A glutamate projects from a helix of this Comamonas phage tail assembly protein, offering a carboxylate right beside a strip of small, uncharged side chains. The starting nanobody (VHH) meets it with CDR2 and lays hydrophobic residues from CDR1 and CDR3 along the strip. All structures and binding effects here are computational predictions rather than measurements.

Target: MRVQDSDTQDTTTQAIDSAQSAAAQDDKIRTVTLEEPITRPSGQKIEVITIRKPMGGALRRVTLSDLLSLNTDALQTVLPRVTEPVLVKPDFDLIDPVDLVKLGTELVSFFVPKKERS

Starting binder: QVQLVESGGGSVQPGESLRLSCQASGRSLLFIFMAWYRQAPGKQRELVARITFAGSIKYGDSAWGRFTISRDNTRNTVYLQMTSLNVEDTAVYYCNGEGFNLGGGGELADYWGRGTQVTVSS

Folding the sequences together gives this model.
């Protein structure tokens, strides 16, 4: 099985591709390990969530000001659009507040310039 | 008033290790990023390592493989464990935090420490 993203690994692999892919993923994709895993009524246990950099469509109907202030309604609107597994409304009733802060700050970190401020 | 206070700097010989710490003095801060930068004489300040609240890490080119950043969110403290130090690591190391003052207007702001000297010499 190969995942995409890249799974067109041809015969021998390319360490260069892996290194470049890791760097690009830091700019576009991050992972968050939950302090308190969520157990859905189905029995599914969620311990790690991947967050993708939101593109403009993912930000529809929320203001950047609300996201930058970690407004919980804004987070609950945007996180389902950019998480894997996809977070759904009932998950937010189960999530530990510290984990919501972890997800929110990680989301906002895509908006803050990476270098020093100058 | 918020201050970032570095500690752990000093003089060591090549090959030795040092651990830097930086603690924020306020209690109402939520740092999206905490980071270490360094500036050697005559050079530009460069990122050494950066860590988000959730633990995502990026290392600068000079630190990769030898330094480890970590943070303790309950104490608003960031650490830099440096190993296999060499003369080129001699610099002033600055703590940086970008975050919200939850007790104030909630604006995202940038905070810097005064720096701590690290000197590696035989």
């Amino acid at each position: 099985m190969r995942v995409q993203d890249s799974d067109t690994q041809d015969t021998t692999t390319q360490a260069i591709d892996s290194a470049q892919s890791a760097a690009a993923q830091d700019d576009k994709i991050r992972t968050v390990t939950l302090e308190e895993p969520i157990t859905r009524p189905s029995g599914q246990k969620i311990e790690v969530i991947t967050i993708r950099k939101p593109m403009g469509g993912a930000l529809r109907r929320v203001t950047l000001s609300d996201l930058l202030s970690l407004n919980t309604d804004a987070l609950q609107t945007v996180l389902p659009r950019v998480t894997e597994p996809v977070l759904v409304k009932p998950d937010f009733d189960l999530i530990d507040p510290v984990d919501l802060v972890k997800l929110g700050t990680e989301l906002v970190s895509f908006f803050v310039p990476k270098k020093e401020r100058s | 008033q918020v201050q970032l206070v570095e500690s752990g700097g000093g003089s060591v010989q090549p090959g030795e290790s040092l651990r830097l710490s930086c603690q924020a003095s306020g209690r109402s801060l939520l740092f999206i990023f905490m980071a270490w930068y360094r500036q050697a004489p005559g050079k530009q300040r460069e990122l050494v390592a950066r860590i988000t609240f959730a633990g995502s890490i990026k290392y600068g080119d000079s630190a990769w493989g030898r330094f480890t950043i970590s943070r303790d969110n309950t104490r608003n403290t960031v650490y830099l464990q440096m190993t296999s130090l060499n003369v080129e690591d001699t610099a002033v190391y600055y703590c940086n935090g970008e975050g919200f003052n939850l007790g104030g207007g909630g604006e995202l702001a940038d905070y810097w420490g005064r720096g701590t000297q690290v000197t590696v010499s035989s």

Numbering is sequential along each chain, with no antibody scheme, which makes the glutamate target E106. Every mutation is in the binder, and each mutant is compared with the parent sequence, meaning the best design up to that point.

The first mutant, I32T with S56H, is predicted to destabilize the complex severely. In the parent, I32 of CDR1 rests against target T105, V108 and S109, while S56 of CDR2 hydrogen-bonds to target E106. Threonine offers less nonpolar surface, and histidine replaces a small hydroxyl with a ring. Either could be responsible, and the mutant has no reliable pose to inspect.

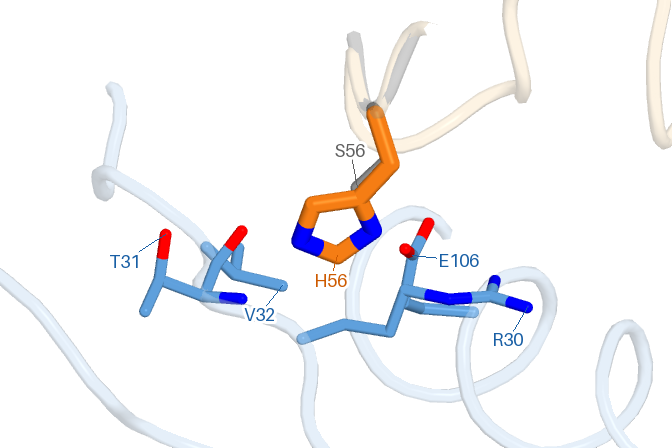
S56H overlaid on the parent pose, with the old side chain gray, the new one orange, and target R30, T31, V32 and E106 blue. Each close-up shows one of several predicted models, with close polar atoms joined by dashes; the text counts only contacts that most of the models share.

For I32L alone, the computed verdict is a large loss, and the binder can no longer be placed with confidence. Leucine matches isoleucine in size and is similarly greasy, but it branches one carbon farther from the backbone. That suggests the fit against target T105, V108 and S109 depends on shape as well as hydrophobicity.

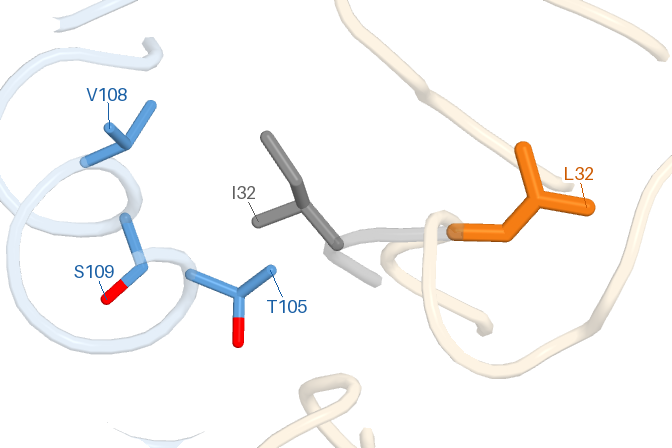
I32L overlaid on the parent pose, beside target T105, V108 and S109.

The L30F plus F53R mutant is expected to bind far less avidly than the parent sequence. L30 in CDR1 touches target V101 and T105, and F53 in CDR2 covers those residues and target K102. No dependable pose emerges. A larger ring at 30 may crowd the helix, while arginine at 53 would bring positive charge toward a lysine.

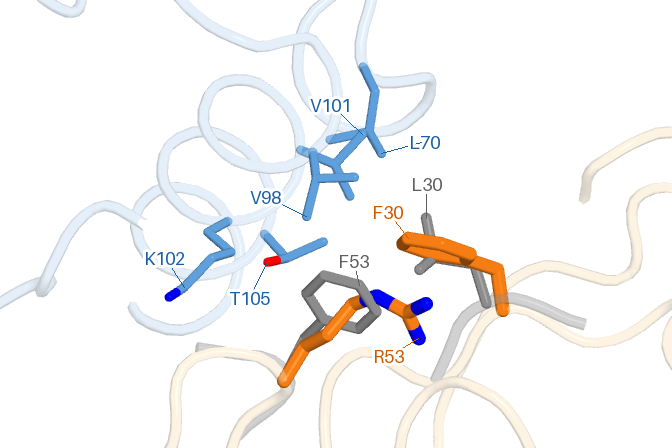
L30F and F53R overlaid on the parent pose, near target V101, K102 and T105.

The bottom line on S56K with E98Y is much poorer predicted binding. The parent uses S56 to bond to target E106, and E98 in CDR3 to contact target V112. Lysine near a glutamate sounds attractive, but it is long and target R30 is also nearby. With the mutant's placement uncertain, the bulky tyrosine is just as much a suspect.

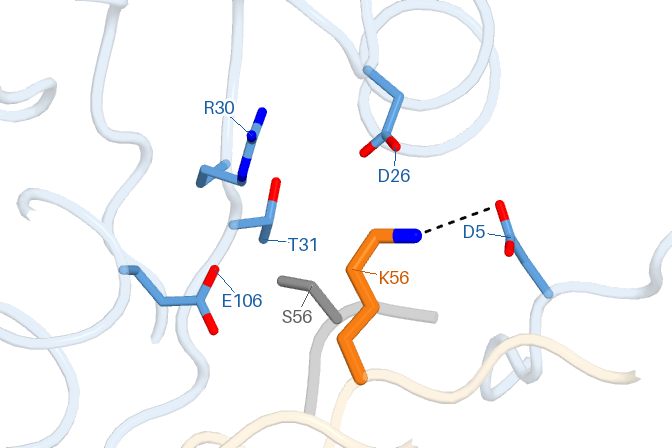
S56K with target D26, R30, T31 and E106.

In terms of modelled binding, F33N with A54G is a long step backward. F33 in CDR1 lies on target S109 and V112, and A54 in CDR2 sits against target V32 and K102. Both mutations remove nonpolar surface, and glycine may also loosen the loop. This could explain why no convincing complex forms, though the two effects cannot be separated.

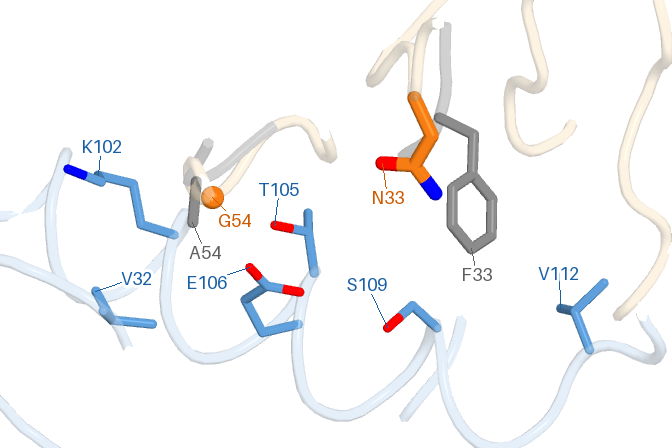
F33N and A54G with target V32, K102, E106, S109 and V112.

With F33I and S56N introduced, predicted affinity rises, and this mutant becomes the parent sequence. I33 keeps the contacts with target S109 and V112. N56 retains the hydrogen bond to target E106, adds one to the backbone of target T31, and leans on target R30. An amide can donate and accept through different atoms, which suits such a bridging role.

The pose also shifts. Binder A54 now contacts target E106 and bonds to it through its own backbone, and binder L108 reaches target L68. Meanwhile L30 and F53 lose target V101, and I32 loses target S109. The new polar network is an appealing explanation, but the gain belongs to the pair of mutations.

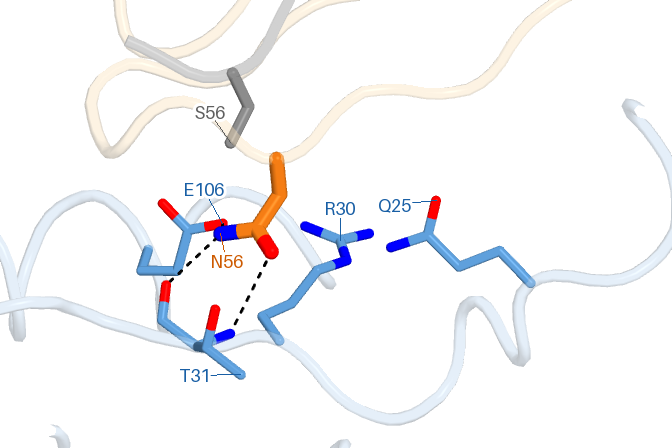
S56N with target Q25, R30, T31 and E106.

Combining F53T and Y59T strongly destabilizes the modelled complex. F53 rests on target K102 in the new parent, whereas Y59, also in CDR2, has no consistent target contact. The mutant gives no trustworthy pose. Threonine may be too short to cover the lysine's aliphatic stem, although an indirect effect of position 59 on the loop is also possible.

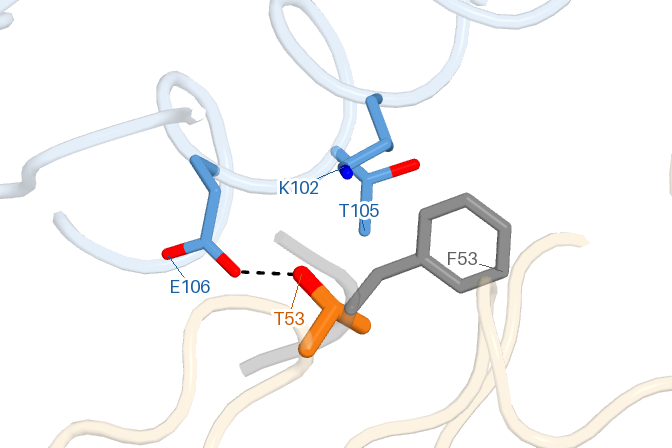
F53T with target K102, T105 and E106.

For A54K with N56Q, the predicted verdict is a heavy loss. Both original residues bond to target E106, A54 through its backbone, and N56 also holds the target T31 backbone. Lysine may not fit where a methyl group sits, and glutamine's extra methylene could push the amide out of register. The mutant's pose is too uncertain to confirm either idea.

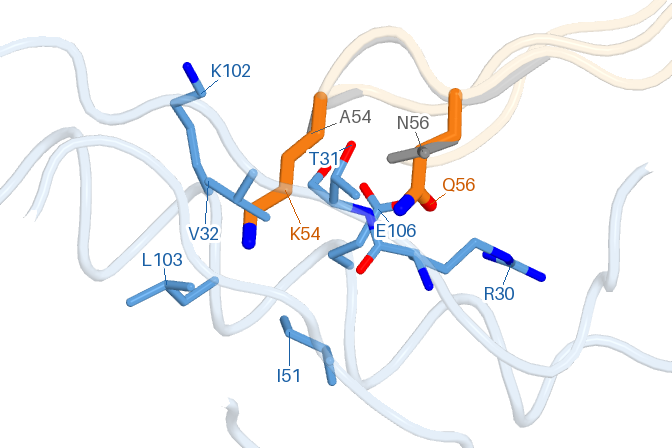
A54K and N56Q overlaid on the parent pose, near target R30, T31, V32, K102 and E106.

The N56Y mutant is predicted to bind much less avidly than the parent sequence. Tyrosine still touches target R30, but it trades the bonds to target T31 and E106 for one to the backbone of target A23. As the binder shifts, F53 picks up target V101 and A54 picks up target K102, while the A54 backbone lets go of target E106. Those additions apparently cannot replace the network around the compact asparagine.

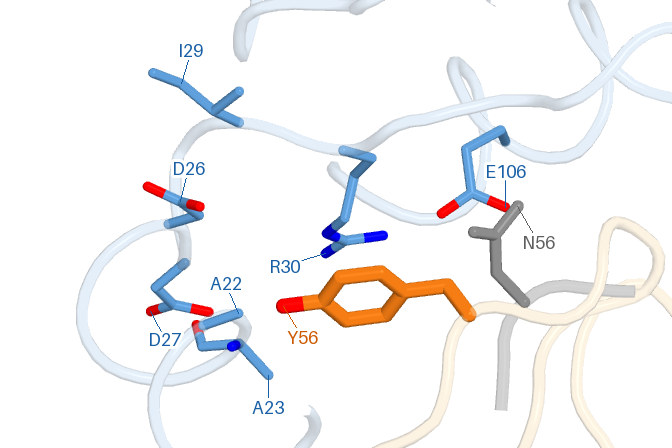
N56Y with target A23, D27, R30 and E106.

The bottom line on I33F with N56L is far poorer computed binding, with no well-defined pose. Position 33, which faces target S109 and V112, simply returns to its starting residue. Leucine at 56 is about the size of asparagine, but its side chain cannot hydrogen-bond to target T31 or E106. That makes it a plausible cause, though the reversion may contribute.

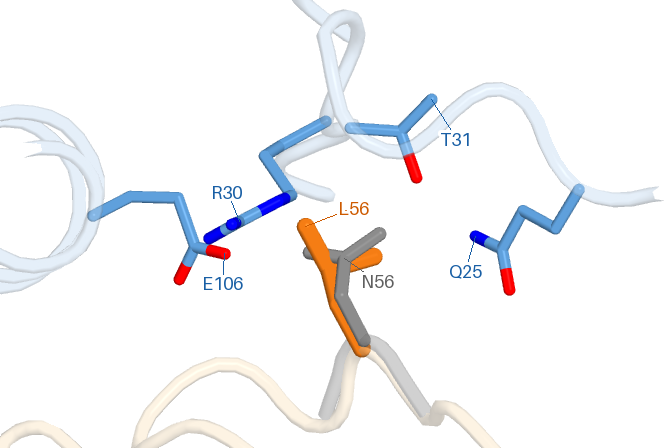
N56L overlaid on the parent pose, beside target Q25, R30, T31 and E106.

In terms of predicted binding, R50T is a step backward. In the parent, R50 of CDR2 forms a salt bridge with target D27 while sitting close to the like charge of target R30. Threonine makes no lasting target contact. The pose moves, separating binder Q44 from target S118 and binder L108 from target L68. The salt bridge seems worth more than relief from the repulsion.

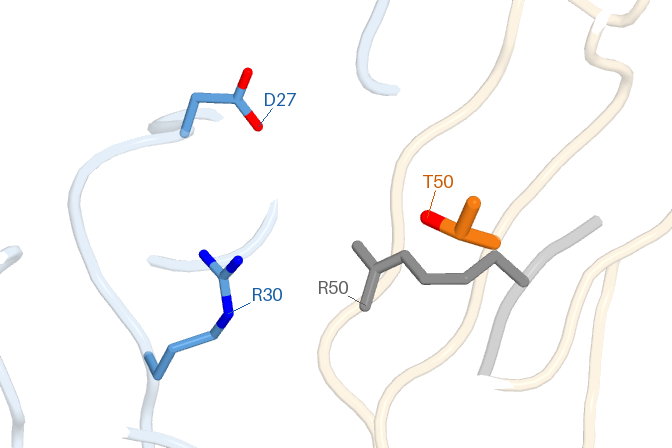
R50T with target D27 and R30.

With F53Y and E98N introduced, computed affinity goes up, and both mutations are carried forward. Y53 keeps the contact with target K102 and adds a hydrogen bond to target E106 through its backbone, so that bond is not the work of the new hydroxyl. N98 stays against target V112 and hydrogen-bonds to target K115, where E98 had a salt bridge. The pose shifts, and binder L108 slips off target L68. Better seating of CDR2 may be the benefit, but neither mutation is tested alone.

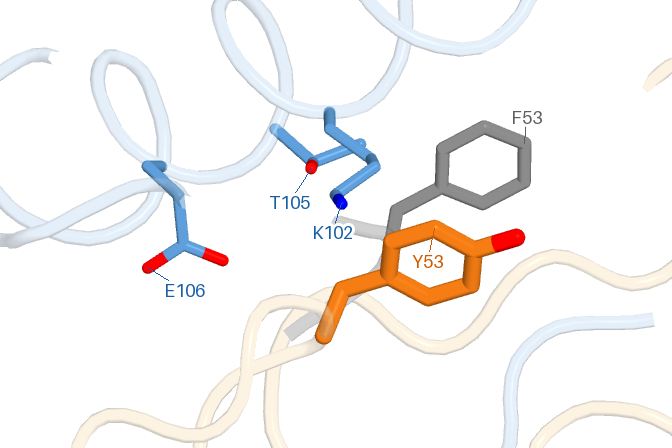
F53Y with target K102, T105 and E106.

Pairing R50K with N56Y is predicted to destabilize the complex greatly, and leaves the binding mode unresolved. Lysine keeps the charge that R50 presents to target D27, though with different reach and geometry. Tyrosine again displaces the amide linking target T31 and E106. Given its effect on the previous parent, N56Y could account for the loss, so this says little about K50.

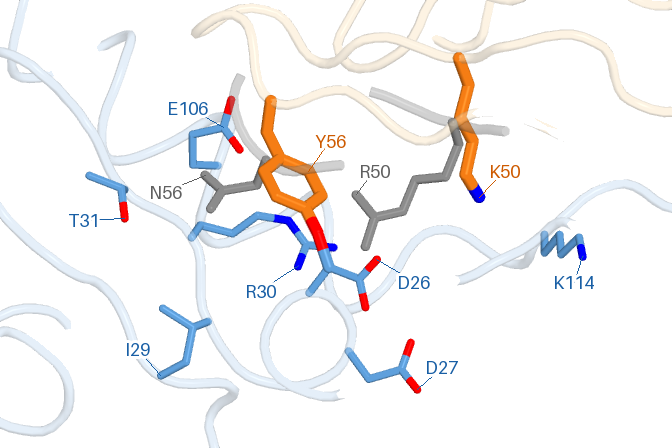
R50K and N56Y with target D27, R30, T31 and E106.

For T52V with G55R, both in CDR2, the modelled verdict is a large loss. T52 touches target R30 and hydrogen-bonds to target E106, and valine keeps its shape while removing the hydroxyl. G55 has no regular partner on the target, but arginine there could strain the turn or add unwelcome charge. There is no reliable pose to distinguish these possibilities.

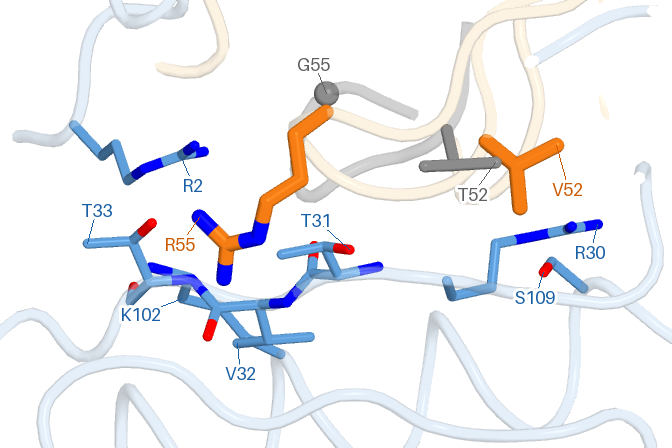
T52V and G55R overlaid on the parent pose, near target R30, T31, V32 and K102.

The L108I mutant is expected to bind more avidly than the parent sequence, and it takes over as parent. L108 in CDR3 only grazes target L68 and V112, whereas isoleucine settles against target L68 and V108. Elsewhere, binder I32 regains target S109 and binder F100 gains target T105. This single mutation earns the credit, probably because moving the branch point gives a closer fit to the hydrophobic patch.

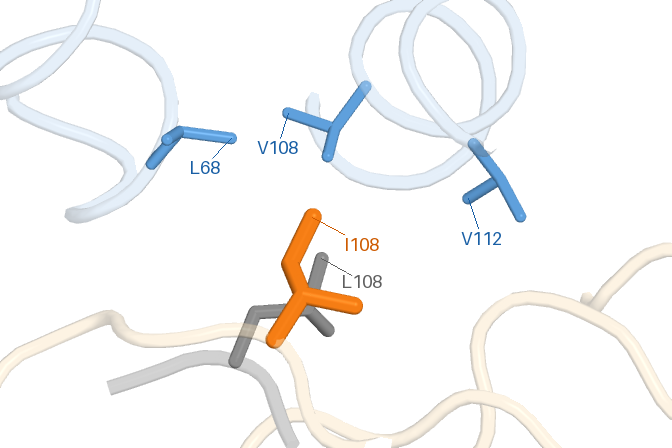
Binder L108I with target L68, V108 and V112.

The bottom line on D110W is poorer predicted binding. D110 in CDR3 forms a salt bridge with target K115. Tryptophan contacts both that lysine and target V112, and binder I32 also reaches the valine, but the charge pair is gone. Binder Y37 loses its contact with target K115, N96 loses its hydrogen bond to the same residue, and L47 leaves target E116. Extra nonpolar surface appears to be a poor trade here.

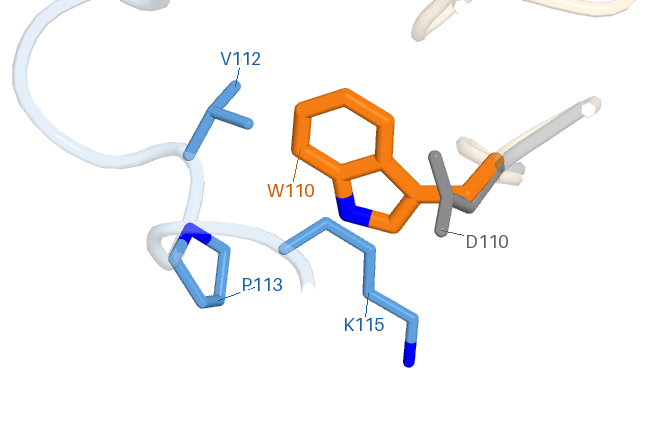
D110W with target V112, P113 and K115, the parent binder overlaid on the mutant pose.

In terms of computed binding, I32L with F100M is a major step backward. L32 keeps none of the contacts I32 makes with target T105, V108 and S109. In CDR3, M100 holds target L68 and V108 but gives up the ring's contacts with target L70 and T105. The shifted pose brings binder F31 to target V101 and binder L102 to target L70, while L30 leaves target T105 and N96 leaves target K115. Since I32L is damaging by itself in the starting design, methionine's share is unclear.

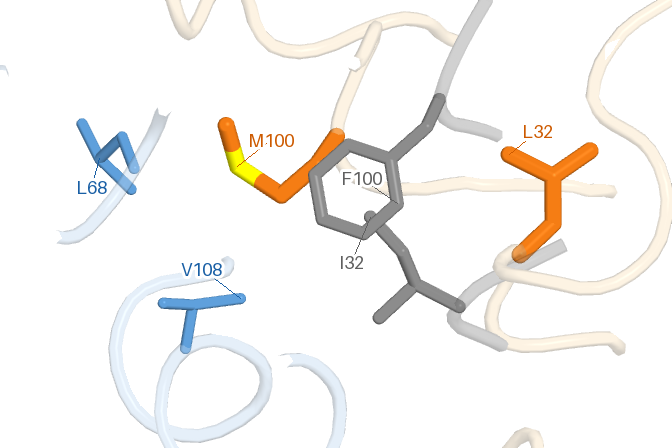
I32L and F100M with target L68 and V108, the parent binder overlaid on the mutant pose.

The best design overall carries F33I, F53Y, S56N, E98N and L108I. It is predicted to bind far better than the start, with a confidently modelled interface.

Final binder: QVQLVESGGGSVQPGESLRLSCQASGRSLLFIIMAWYRQAPGKQRELVARITYAGNIKYGDSAWGRFTISRDNTRNTVYLQMTSLNVEDTAVYYCNGNGFNLGGGGEIADYWGRGTQVTVSS

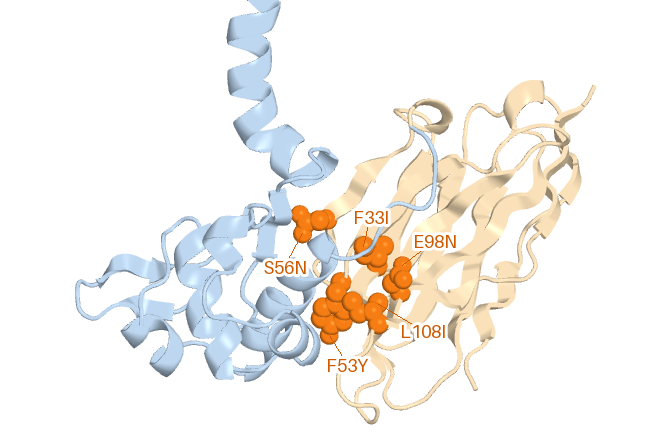
The final complex, with the target pale blue, the binder pale orange, and side chains that differ from the start as orange spheres.

Against this target, the predictions favor a CDR2 that surrounds target E106 with hydrogen bonds, from T52, N56 and the backbones of Y53 and A54. Position 56 is best served by a short amide that also reaches the target T31 backbone. An aromatic at 53, a hydroxyl at 52 and small residues at 54 and 55 look sensible, though that evidence comes from paired mutations.

Along the neighboring helix surface and the target L68 patch, they favor closely fitted hydrophobic side chains: isoleucine at binder 32, 33 and 108, with F100 spanning the patch. At the edges they favor complementary charge, with binder R50 facing target D27, and binder D110 joining N96 and N98 around target K115. Avoid bulky or nonpolar residues at 56, avoid giving up the salt bridges at 50 and 110, and do not treat leucine and isoleucine as interchangeable.